Designing an antibody against bacterial Gp41

The starting design is an antibody Fv, with a heavy chain (HC) and a light chain (LC), set against Gp41, a bacterial protein.

Target sequence: MLARILRKLDSLREVPRPAGCKKLKGYKDLWRVRVGDWRVVYIIDDSSKLVSITRVAHRREVYE

Starting design: VH: EVQLVESGGGLVQPGGSLRLSCAASGFTFNLYYDHWVRQAPGKGLEWVAYINTYLGSISYADSVKGRFTISADTSKNTAYLQMNSLRAEDTAVYYCARTPLILPPGTLDVYWGQGTLVTVSS VL: DIQMTQSPSSLSASVGDRVTITCRASQSVYNELAWYQQKPGKAPKLLIYSASSLQSGVPSRFSGSRSGTDFTLTISSLQPEDFATYYCQQDLLASWTFGQGTKVEIK

Here is the predicted structure of the unmutated complex.
């Protein structure tokens, strides 16, 4: 699972809005993707073309 | 046993500079955020900055942006806060805190140092 | 930025009292809300994470709950060691925001 999460983190740098991504309501640039039961929450800065990972957490909460 | 130890605090005049260090030991995870959080005497907690050691992302509170720089040397397990153009309102105890980037169930979510005092006074 | 408005700023209570502290987020943080305890001269200690999950080693008299953007820390029966300052904190964003704190004092 760790290796799969790390591959997803690396891929977000090149494809920040992959299939299955979701923009979190009420936030300009906050996004979420799933890796199994894990959630990757991240920020996209399109002007600088940067992705900042906010957290990677096990599904205990509704990010939906 | 995990430990975070801040150092580099002291007395400095307005307009001066200080560099704080946060030395980490005993951690088994290598993907994390290091945070600085400060507390002025008799006041509440104020988040200052973070650095994400996996992708190197950085953010600052508006109150310190342009004056403070966070950095990390992962080979020394140490985070730094370079504080320039210090003002009296920067007087506080500065804590470092570490949280795992990947938060497994049942794991402690955050680790804190014991703080270092910065006093900005003429 | 997400503002965390905490109330009351202070309260006086006796050992055995039920204590309730509230925290309101300026916008939804989902369940990404933590509660900390801080004693003078010490670093903050995590009590509650994810709004209602008790951190390991924290006594069960502490509990947290959420209703929308309103969050509550409850101490069911106050003990002498619980006289401290309490903070809420959003951790949805890594740019953390804390409430202003609630000082719980002996009556």
């Amino acid at each position: 699972m760790l290796a799969r999460i790390l591959r997803k983190l690396d891929s977000l740098r090149e494809v920040p809005r992959p299939a299955g991504c979701k923009k979190l309501k009420g936030y300009k640039d906050l996004w979420r993707v799933r890796v199994g039961d894990w959630r990757v929450v991240y920020i996209i800065d399109d002007s600088s073309k940067l992705v900042s990972i906010t957290r990677v957490a096990h599904r205990r909460e509704v990010y939906e | 046993e995990v430990q975070l130890v801040e150092s580099g605090g002291g007395l400095v005049q307005p307009g001066g500079s200080l560099r704080l260090s946060c030395a980490a030991s005993g951690f088994t995870f290598n993907l994390y955020y290091d945070h600085w959080v400060r507390q002025a005497p008799g006041k509440g907690l104020e988040w200052v900055a973070y650095i994400n050691t996996y992708l190197g992302s950085i953010s600052y509170a508006d109150s310190v942006k342009g004056r403070f720089t966070i950095s990390a040397d992962t080979s020394k397990n140490t985070a730094y806060l370079q504080m320039n153009s210090l003002r009296a309102e920067d007087t506080a105890v500065y804590y470092c805190a570490r949280t795992p980037l990947i938060l497994p169930p049942g794991t402690l979510d955050v680790y804190w140092g014991q703080g270092t005092l910065v006093t900005v006074s003429s | 930025d997400i503002q965390m408005t905490q109330s009351p700023s202070s309260l006086s209570a006796s050992v055995g009292d039920r204590v309730t502290i509230t925290c309101r987020a300026s916008q939804s943080v989902y369940n990404e809300l933590a509660w900390y305890q801080q004693k003078p001269g010490k670093a903050p200690k995590l009590l509650i994470y994810s709004a209602s999950s008790l951190q390991s080693g924290v006594p069960s008299r502490f509990s947290g709950s959420r209703s929308g953007t309103d969050f509550t820390l409850t101490i069911s029966s106050l003990q002498p060691e619980d006289f401290a300052t309490y903070y809420c904190q959003q951790d949805l964003l890594a740019s953390w925001t804390f409430g202003q704190g609630t000082k719980v004092e002996i009556k």

Nothing here is measured in a lab: every structure and outcome is a computed prediction. Numbering runs sequentially along each chain, with no antibody scheme, and residues without HC or LC belong to the target.

HC Leu31 and HC Tyr54 rest against a target helix, around Leu6, Leu9 and Asp10. HC Tyr33 hydrogen-bonds to the backbone of a target strand, while HC CDR3 pairs with that strand at Val56 and covers Trp38. LC Glu32 and LC Asp91 form salt bridges with Arg55, and LC Gln27, LC Leu92 and LC Leu93 gather around the target's Tyr27.

Would dropping the mutant with HC Pro104→Phe and LC Tyr30→Asp mean missing a better binder? No, predicted binding declines. The CDR3 proline only grazes Trp38, and the CDR1 tyrosine brushes Leu24, Lys25 and Val62. The mutant has no reliable pose, so contacts cannot say which substitution hurts.

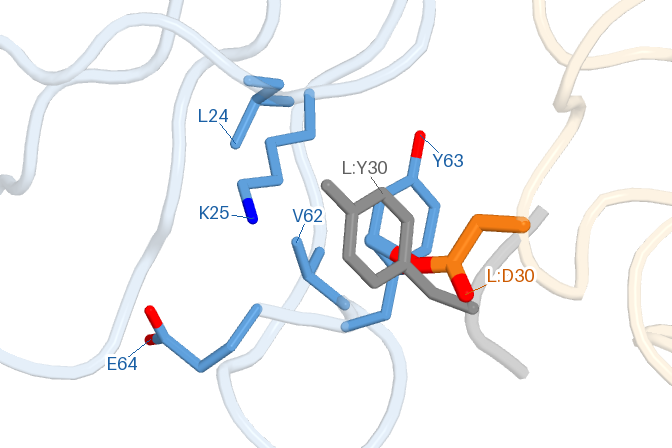
LC Tyr30→Asp, with the old side chain gray, the new one orange, and target residues including Leu24, Lys25 and Val62 blue. In every panel, a dashed line is a polar contact in that particular model; the discussion ignores those that don't recur across predictions.

Is the predicted effect of HC Leu101→Ile, LC Ser28→Asp and LC Tyr49→Arg positive, negative or null? Negative. HC Leu101 lies against Ile53 and pairs with the Val56 backbone, whereas the two LC residues make little or no contact. Branching nearer the backbone might disturb CDR3, but the new pose is too uncertain to tell.

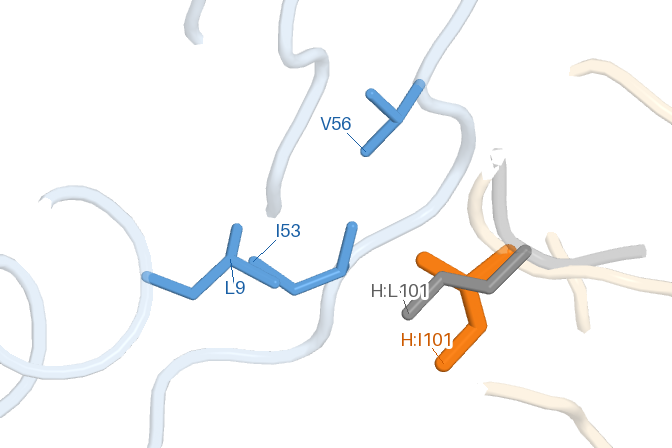
HC Leu101→Ile with target Leu9, Ile53 and Val56.

Is HC Leu108→Tyr predicted to bind worse than the starting design? No, it is better, and it becomes the best design so far. Neither side chain at this CDR3 position touches the target steadily, so contacts do not explain the gain. The ring may support the loop's shape.

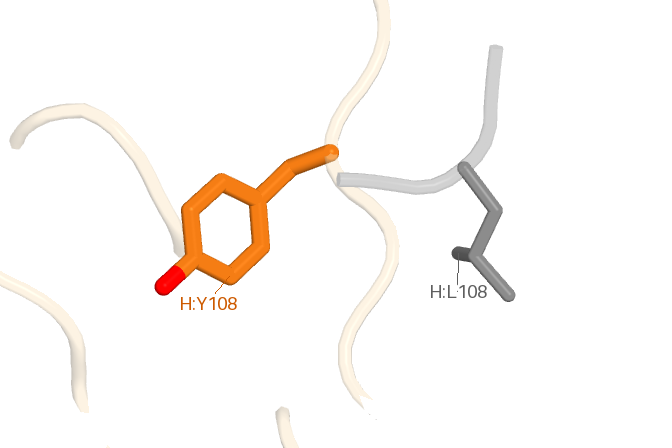
HC Leu108→Tyr, with no target residue near enough to draw.

What happens to binding when the antibody also carries HC Tyr50→Gly? It is predicted to stay about level, and the substitution is not kept. The CDR2 tyrosine only skims Ser52. Glycine gives up that touch, and HC Tyr33 loses its hydrogen bond to Thr54, apparently at little cost.

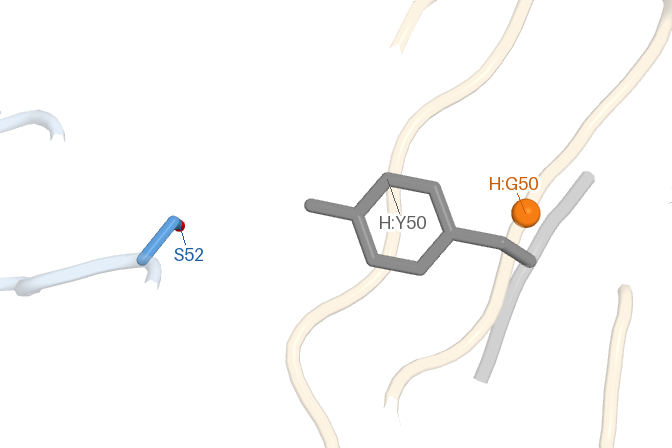
HC Tyr50→Gly with target Ser52.

Would skipping HC Tyr50→Asn, LC Asp91→Gln and LC Leu92→Lys mean missing a better binder? No, predicted binding falls sharply, leaving no dependable pose. Since HC position 50 tolerates glycine, suspicion falls on LC CDR3. Glutamine lacks the charge that pairs with Arg55, and lysine puts a positive charge near that arginine in place of a leucine nestled against Leu30.

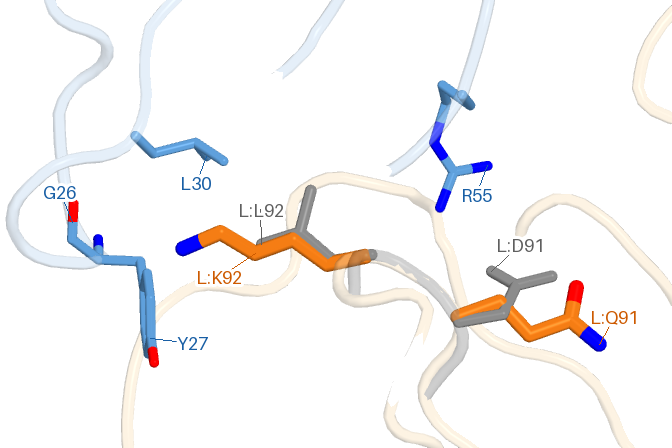
LC Leu92→Lys and LC Asp91→Gln, laid onto the earlier design's pose, with target Tyr27, Leu30 and Arg55.

Is the modelled effect of HC Pro105→Leu on affinity positive, negative or null? Negative. Leucine keeps the proline's contact with His58 and also reaches Arg60, yet the mutant is set aside. Proline's rigidity probably matters more to CDR3 than the extra reach.

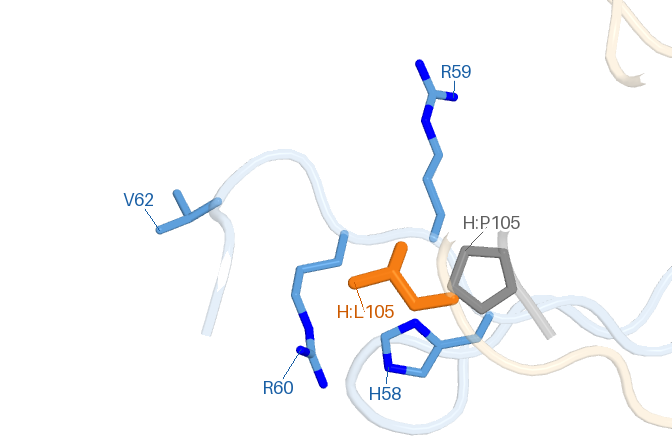
HC Pro105→Leu with target His58, Arg59, Arg60 and Val62.

Does the mutant with LC Gln27→His and LC Ser28→Pro bind worse than the best design so far? No, it is predicted to bind better, and both substitutions carry forward. Histidine lies against the target's Tyr27 as glutamine did. Where serine merely brushed Gly26, the proline's backbone hydrogen-bonds to Tyr27, perhaps because CDR1 is stiffer. Elsewhere, LC Leu92 gains a backbone bond to Thr54 and HC Leu101 loses its bond to Val56. Neither substitution can be credited alone.

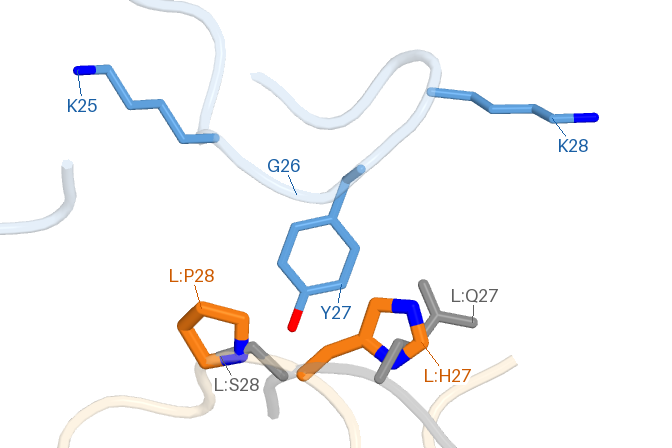
LC Gln27→His and LC Ser28→Pro with target Lys25, Gly26, Tyr27 and Lys28.

What happens with HC Tyr54→Val, HC Leu101→Phe and LC Asn31→His? Predicted binding deteriorates greatly. The CDR2 tyrosine covers Leu6, Leu9 and Asp10 and hydrogen-bonds to the last, while valine hardly reaches Leu6. Phenylalanine presses on Val56, and histidine loses the asparagine's hydrogen bond to Glu61. HC Leu31 and HC Leu55 also lose helix contacts, suggesting a wider shift.

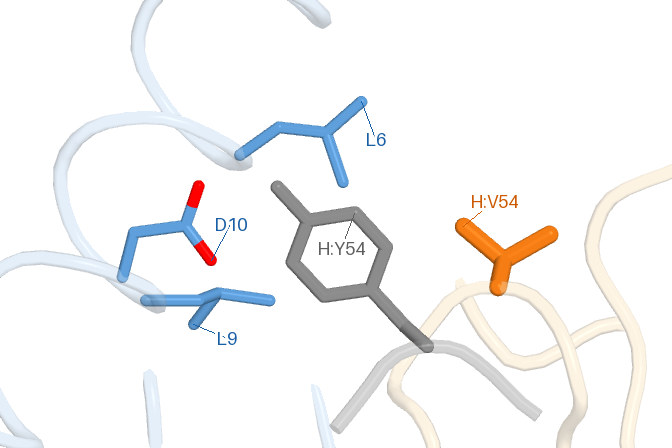
HC Tyr54→Val with target Leu6, Leu9 and Asp10.

Would leaving out HC Leu101→Ala mean missing a better binder? No, predicted binding declines. Leucine lightly touches Leu9, Ile53 and Val56, and alanine only the last. HC Leu31, HC Tyr33 and HC Tyr54 each lose packing too, so this leucine may brace its neighbours where the target's helix meets the strand.

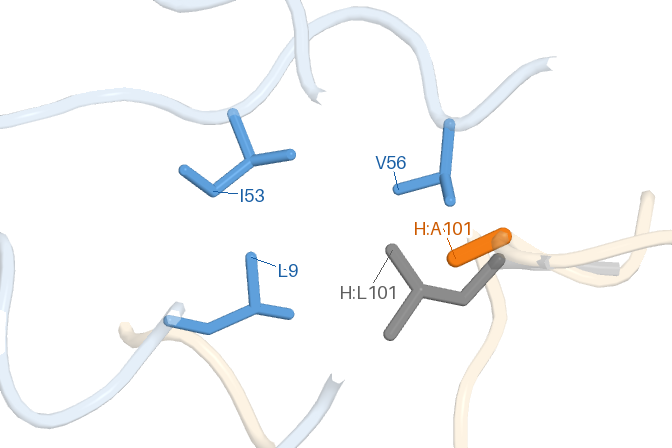
HC Leu101→Ala with target Leu9, Ile53 and Val56.

Is the computed effect of HC Tyr54→Phe, HC Ser57→Asp and LC Ser50→Asn positive, negative or null? Negative. Phenylalanine still covers the helix but has no hydroxyl for Asp10. Aspartate stays against Ser52 without the serine's bond to the Val51 backbone, and asparagine loses a hydrogen bond to Arg60. Which change matters is unresolved.

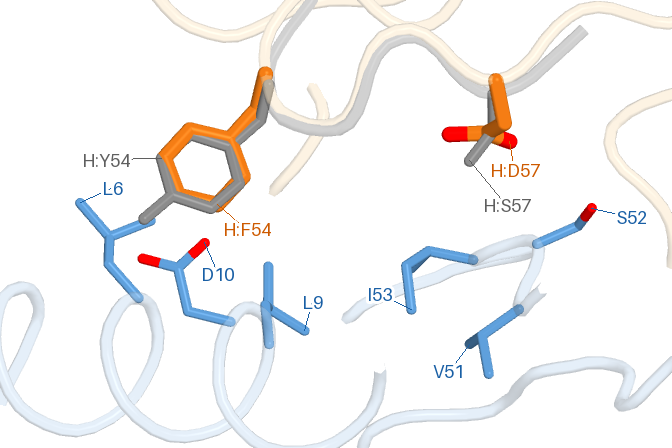
HC Tyr54→Phe and HC Ser57→Asp with target Leu6, Leu9, Asp10, Val51 and Ser52.

Is the mutant with HC Leu55→Val, HC Leu103→Phe and LC Tyr30→Phe a worse binder? Yes, it is predicted to be. The shorter valine leaves Ile53 and scarcely reaches Arg13. HC Phe103 keeps the Val56 backbone bond but loses Ala57. LC Phe30 no longer rests on Tyr63 and Glu64 or hydrogen-bonds to the latter's backbone. Any of these losses could contribute.

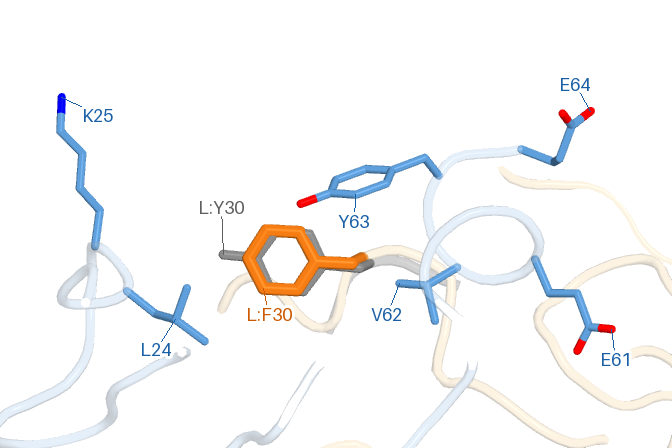
LC Tyr30→Phe with target Leu24, Tyr63 and Glu64.

What happens when the antibody carries HC Leu55→Phe, HC Leu103→Phe and HC Gly106→Pro? Binding is expected to deteriorate. HC Phe55 adds Leu9 to its contacts, but neighbouring HC Tyr54 loses packing on Leu9 and Asp10, which may reflect crowding. In CDR3, HC Phe103 loses the Val56 bond, and proline replaces a flexible glycine that grazed Arg60.

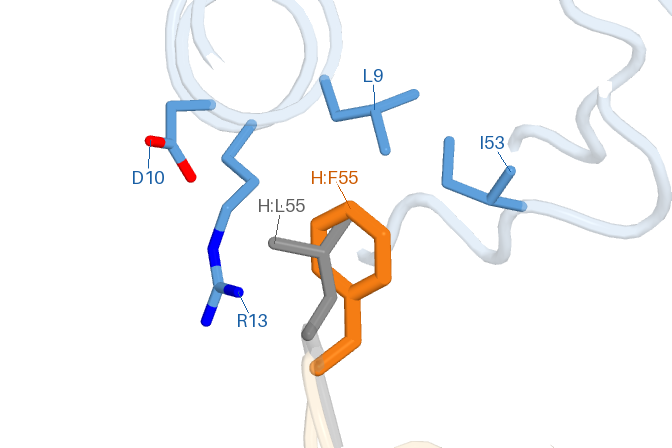
HC Leu55→Phe with target Leu9, Asp10, Arg13 and Ile53.

Would dropping HC Leu31→Gly, HC Tyr54→Met and LC Leu93→Lys mean missing a better binder? No, predicted binding is far weaker, with no trustworthy pose. Glycine removes a side chain resting on Leu6, methionine replaces the ring beside it, and lysine brings charge to a contact with Leu30. Disturbing two hydrophobic patches at once may be too much.

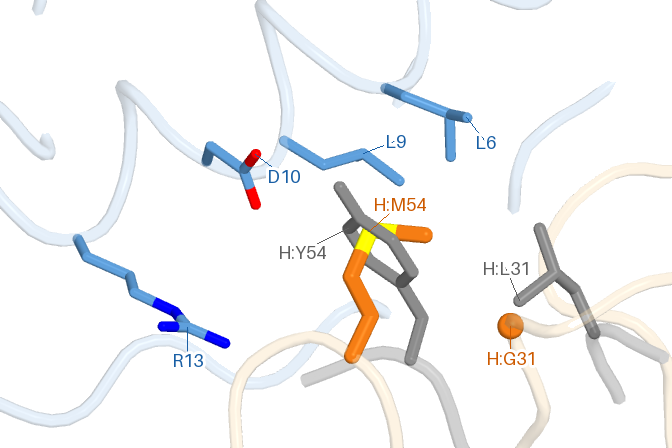
HC Tyr54→Met and HC Leu31→Gly with target Leu6, Leu9, Asp10 and Arg13.

Is the predicted effect of HC Tyr54→Ser positive, negative or null? Essentially null, so tyrosine stays. Serine gives up the ring's helix contacts and only brushes Arg13, while HC Leu101 regains its backbone bond to Val56, possibly compensating. The tyrosine is therefore not essential, and its absence alone cannot explain the earlier declines.

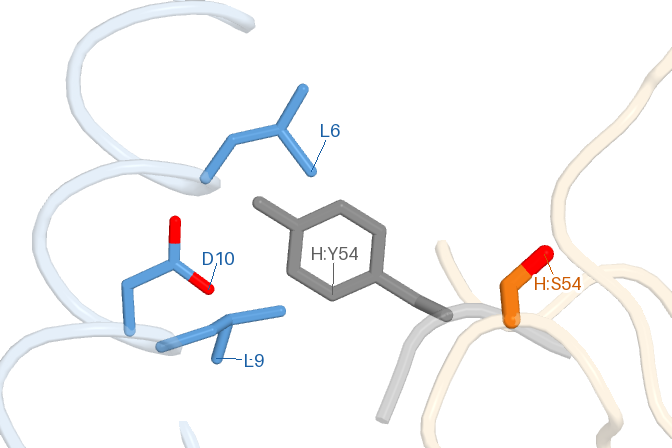
HC Tyr54→Ser with target Leu6, Leu9 and Asp10.

Is HC Ser57→Leu worse than the best design so far? No, predicted binding is about equivalent, and serine is retained. Leucine still lies against Ser52 but loses the bond to Val51. HC Tyr54 slips off Leu9 and Asp10 as HC Leu101 engages Val56, again suggesting that helix and strand contacts can be traded.

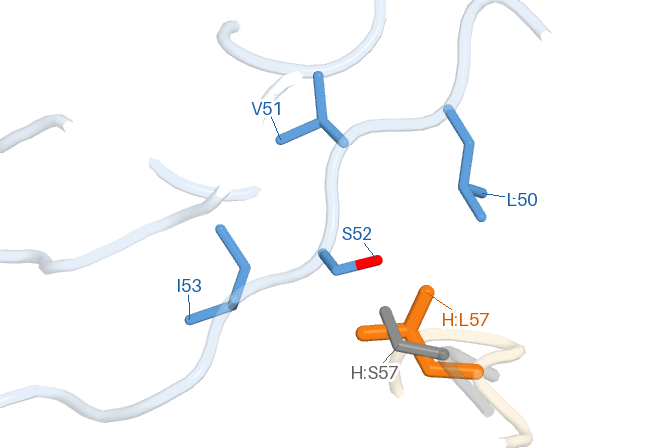
HC Ser57→Leu with target Val51, Ser52 and Ile53.

What happens with HC Leu103→Pro, LC Asn31→Asp and LC Glu32→Asp? Predicted binding improves, and all three are kept. Proline, which has no backbone NH, gives up the Val56 bond and the packing on Arg55 and Ala57, but HC Ile102 now reaches Leu2 and Ile5. LC Asp31 loses the bond to Glu61, while LC Asp32 preserves the Arg55 salt bridge and the Tyr63 hydrogen bond. A reshaped CDR3 could explain the gain, though no substitution is isolated.

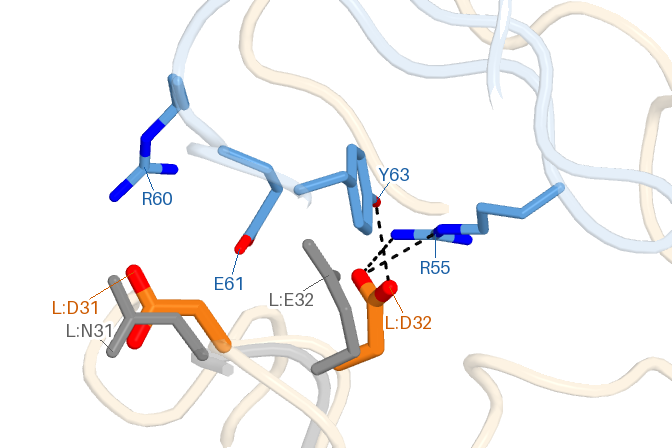
LC Glu32→Asp and LC Asn31→Asp with target Arg55, Arg60, Glu61 and Tyr63.

Would omitting HC Tyr33→Arg, HC Tyr54→Lys and HC Leu101→Asp mean missing a better binder? No, predicted binding drops steeply. Arginine loses the tyrosine's bond to the Ile53 backbone, lysine finds no steady partner, even in Asp10, and aspartate only grazes Val56. The largely hydrophobic surface around Leu9 and Ile53 probably cannot repay the cost of stripping water from these charges.

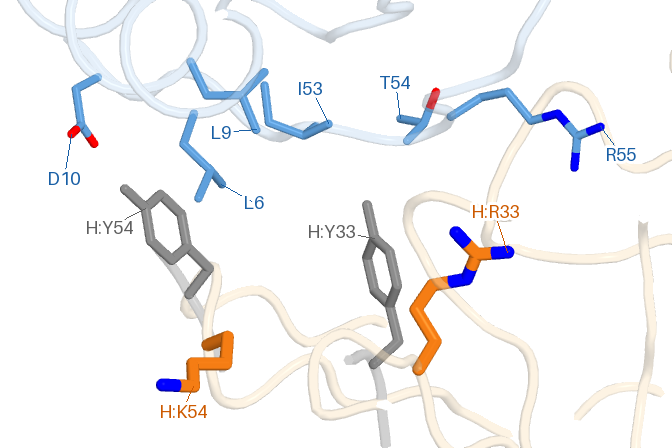
HC Tyr54→Lys and HC Tyr33→Arg with target Leu6, Leu9, Asp10, Ile53 and Thr54.

The best design overall combines HC Leu103→Pro and HC Leu108→Tyr with LC Gln27→His, LC Ser28→Pro, LC Asn31→Asp and LC Glu32→Asp. It is predicted to bind far better than the start, with a confidently modelled interface.

Final design: VH: EVQLVESGGGLVQPGGSLRLSCAASGFTFNLYYDHWVRQAPGKGLEWVAYINTYLGSISYADSVKGRFTISADTSKNTAYLQMNSLRAEDTAVYYCARTPLIPPPGTYDVYWGQGTLVTVSS VL: DIQMTQSPSSLSASVGDRVTITCRASHPVYDDLAWYQQKPGKAPKLLIYSASSLQSGVPSRFSGSRSGTDFTLTISSLQPEDFATYYCQQDLLASWTFGQGTKVEIK

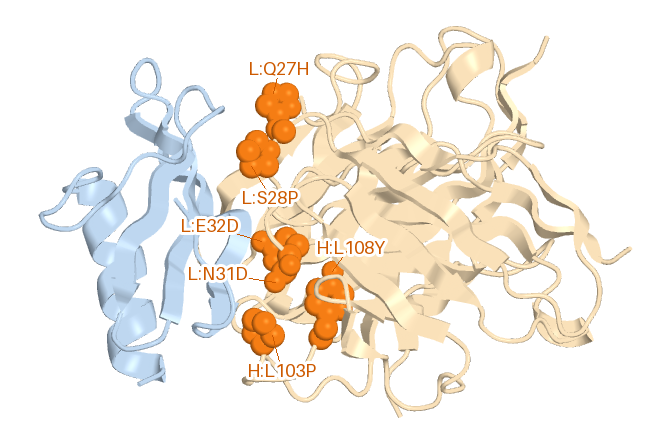
The final complex, with the target pale blue, the antibody pale orange, and side chains that differ from the start as orange spheres.

The predictions favor acidic side chains at LC positions 32 and 91 for the target's Arg55, with hydrophobic cover on either side. On one side, HC Leu31, HC Leu55 and HC Ile102 meet the helix, Ile53, Trp38 and Val56, while HC Tyr33 bonds to the strand's backbone. On the other, LC Leu92 and LC Leu93 cover Leu30, LC His27 and LC Pro28 hold Tyr27, and LC Tyr30 rests on Val62 and Tyr63. Single substitutions support leucine at HC 101, proline at HC 105 and tyrosine at HC 108, and show some latitude at HC 50, 54 and 57. Proline at HC 103 is favored as part of a combination. The changes to avoid, judged mostly from combined mutants, are putting charge against the hydrophobic patches, removing an acidic partner of Arg55, and placing phenylalanine at HC 101 or 103.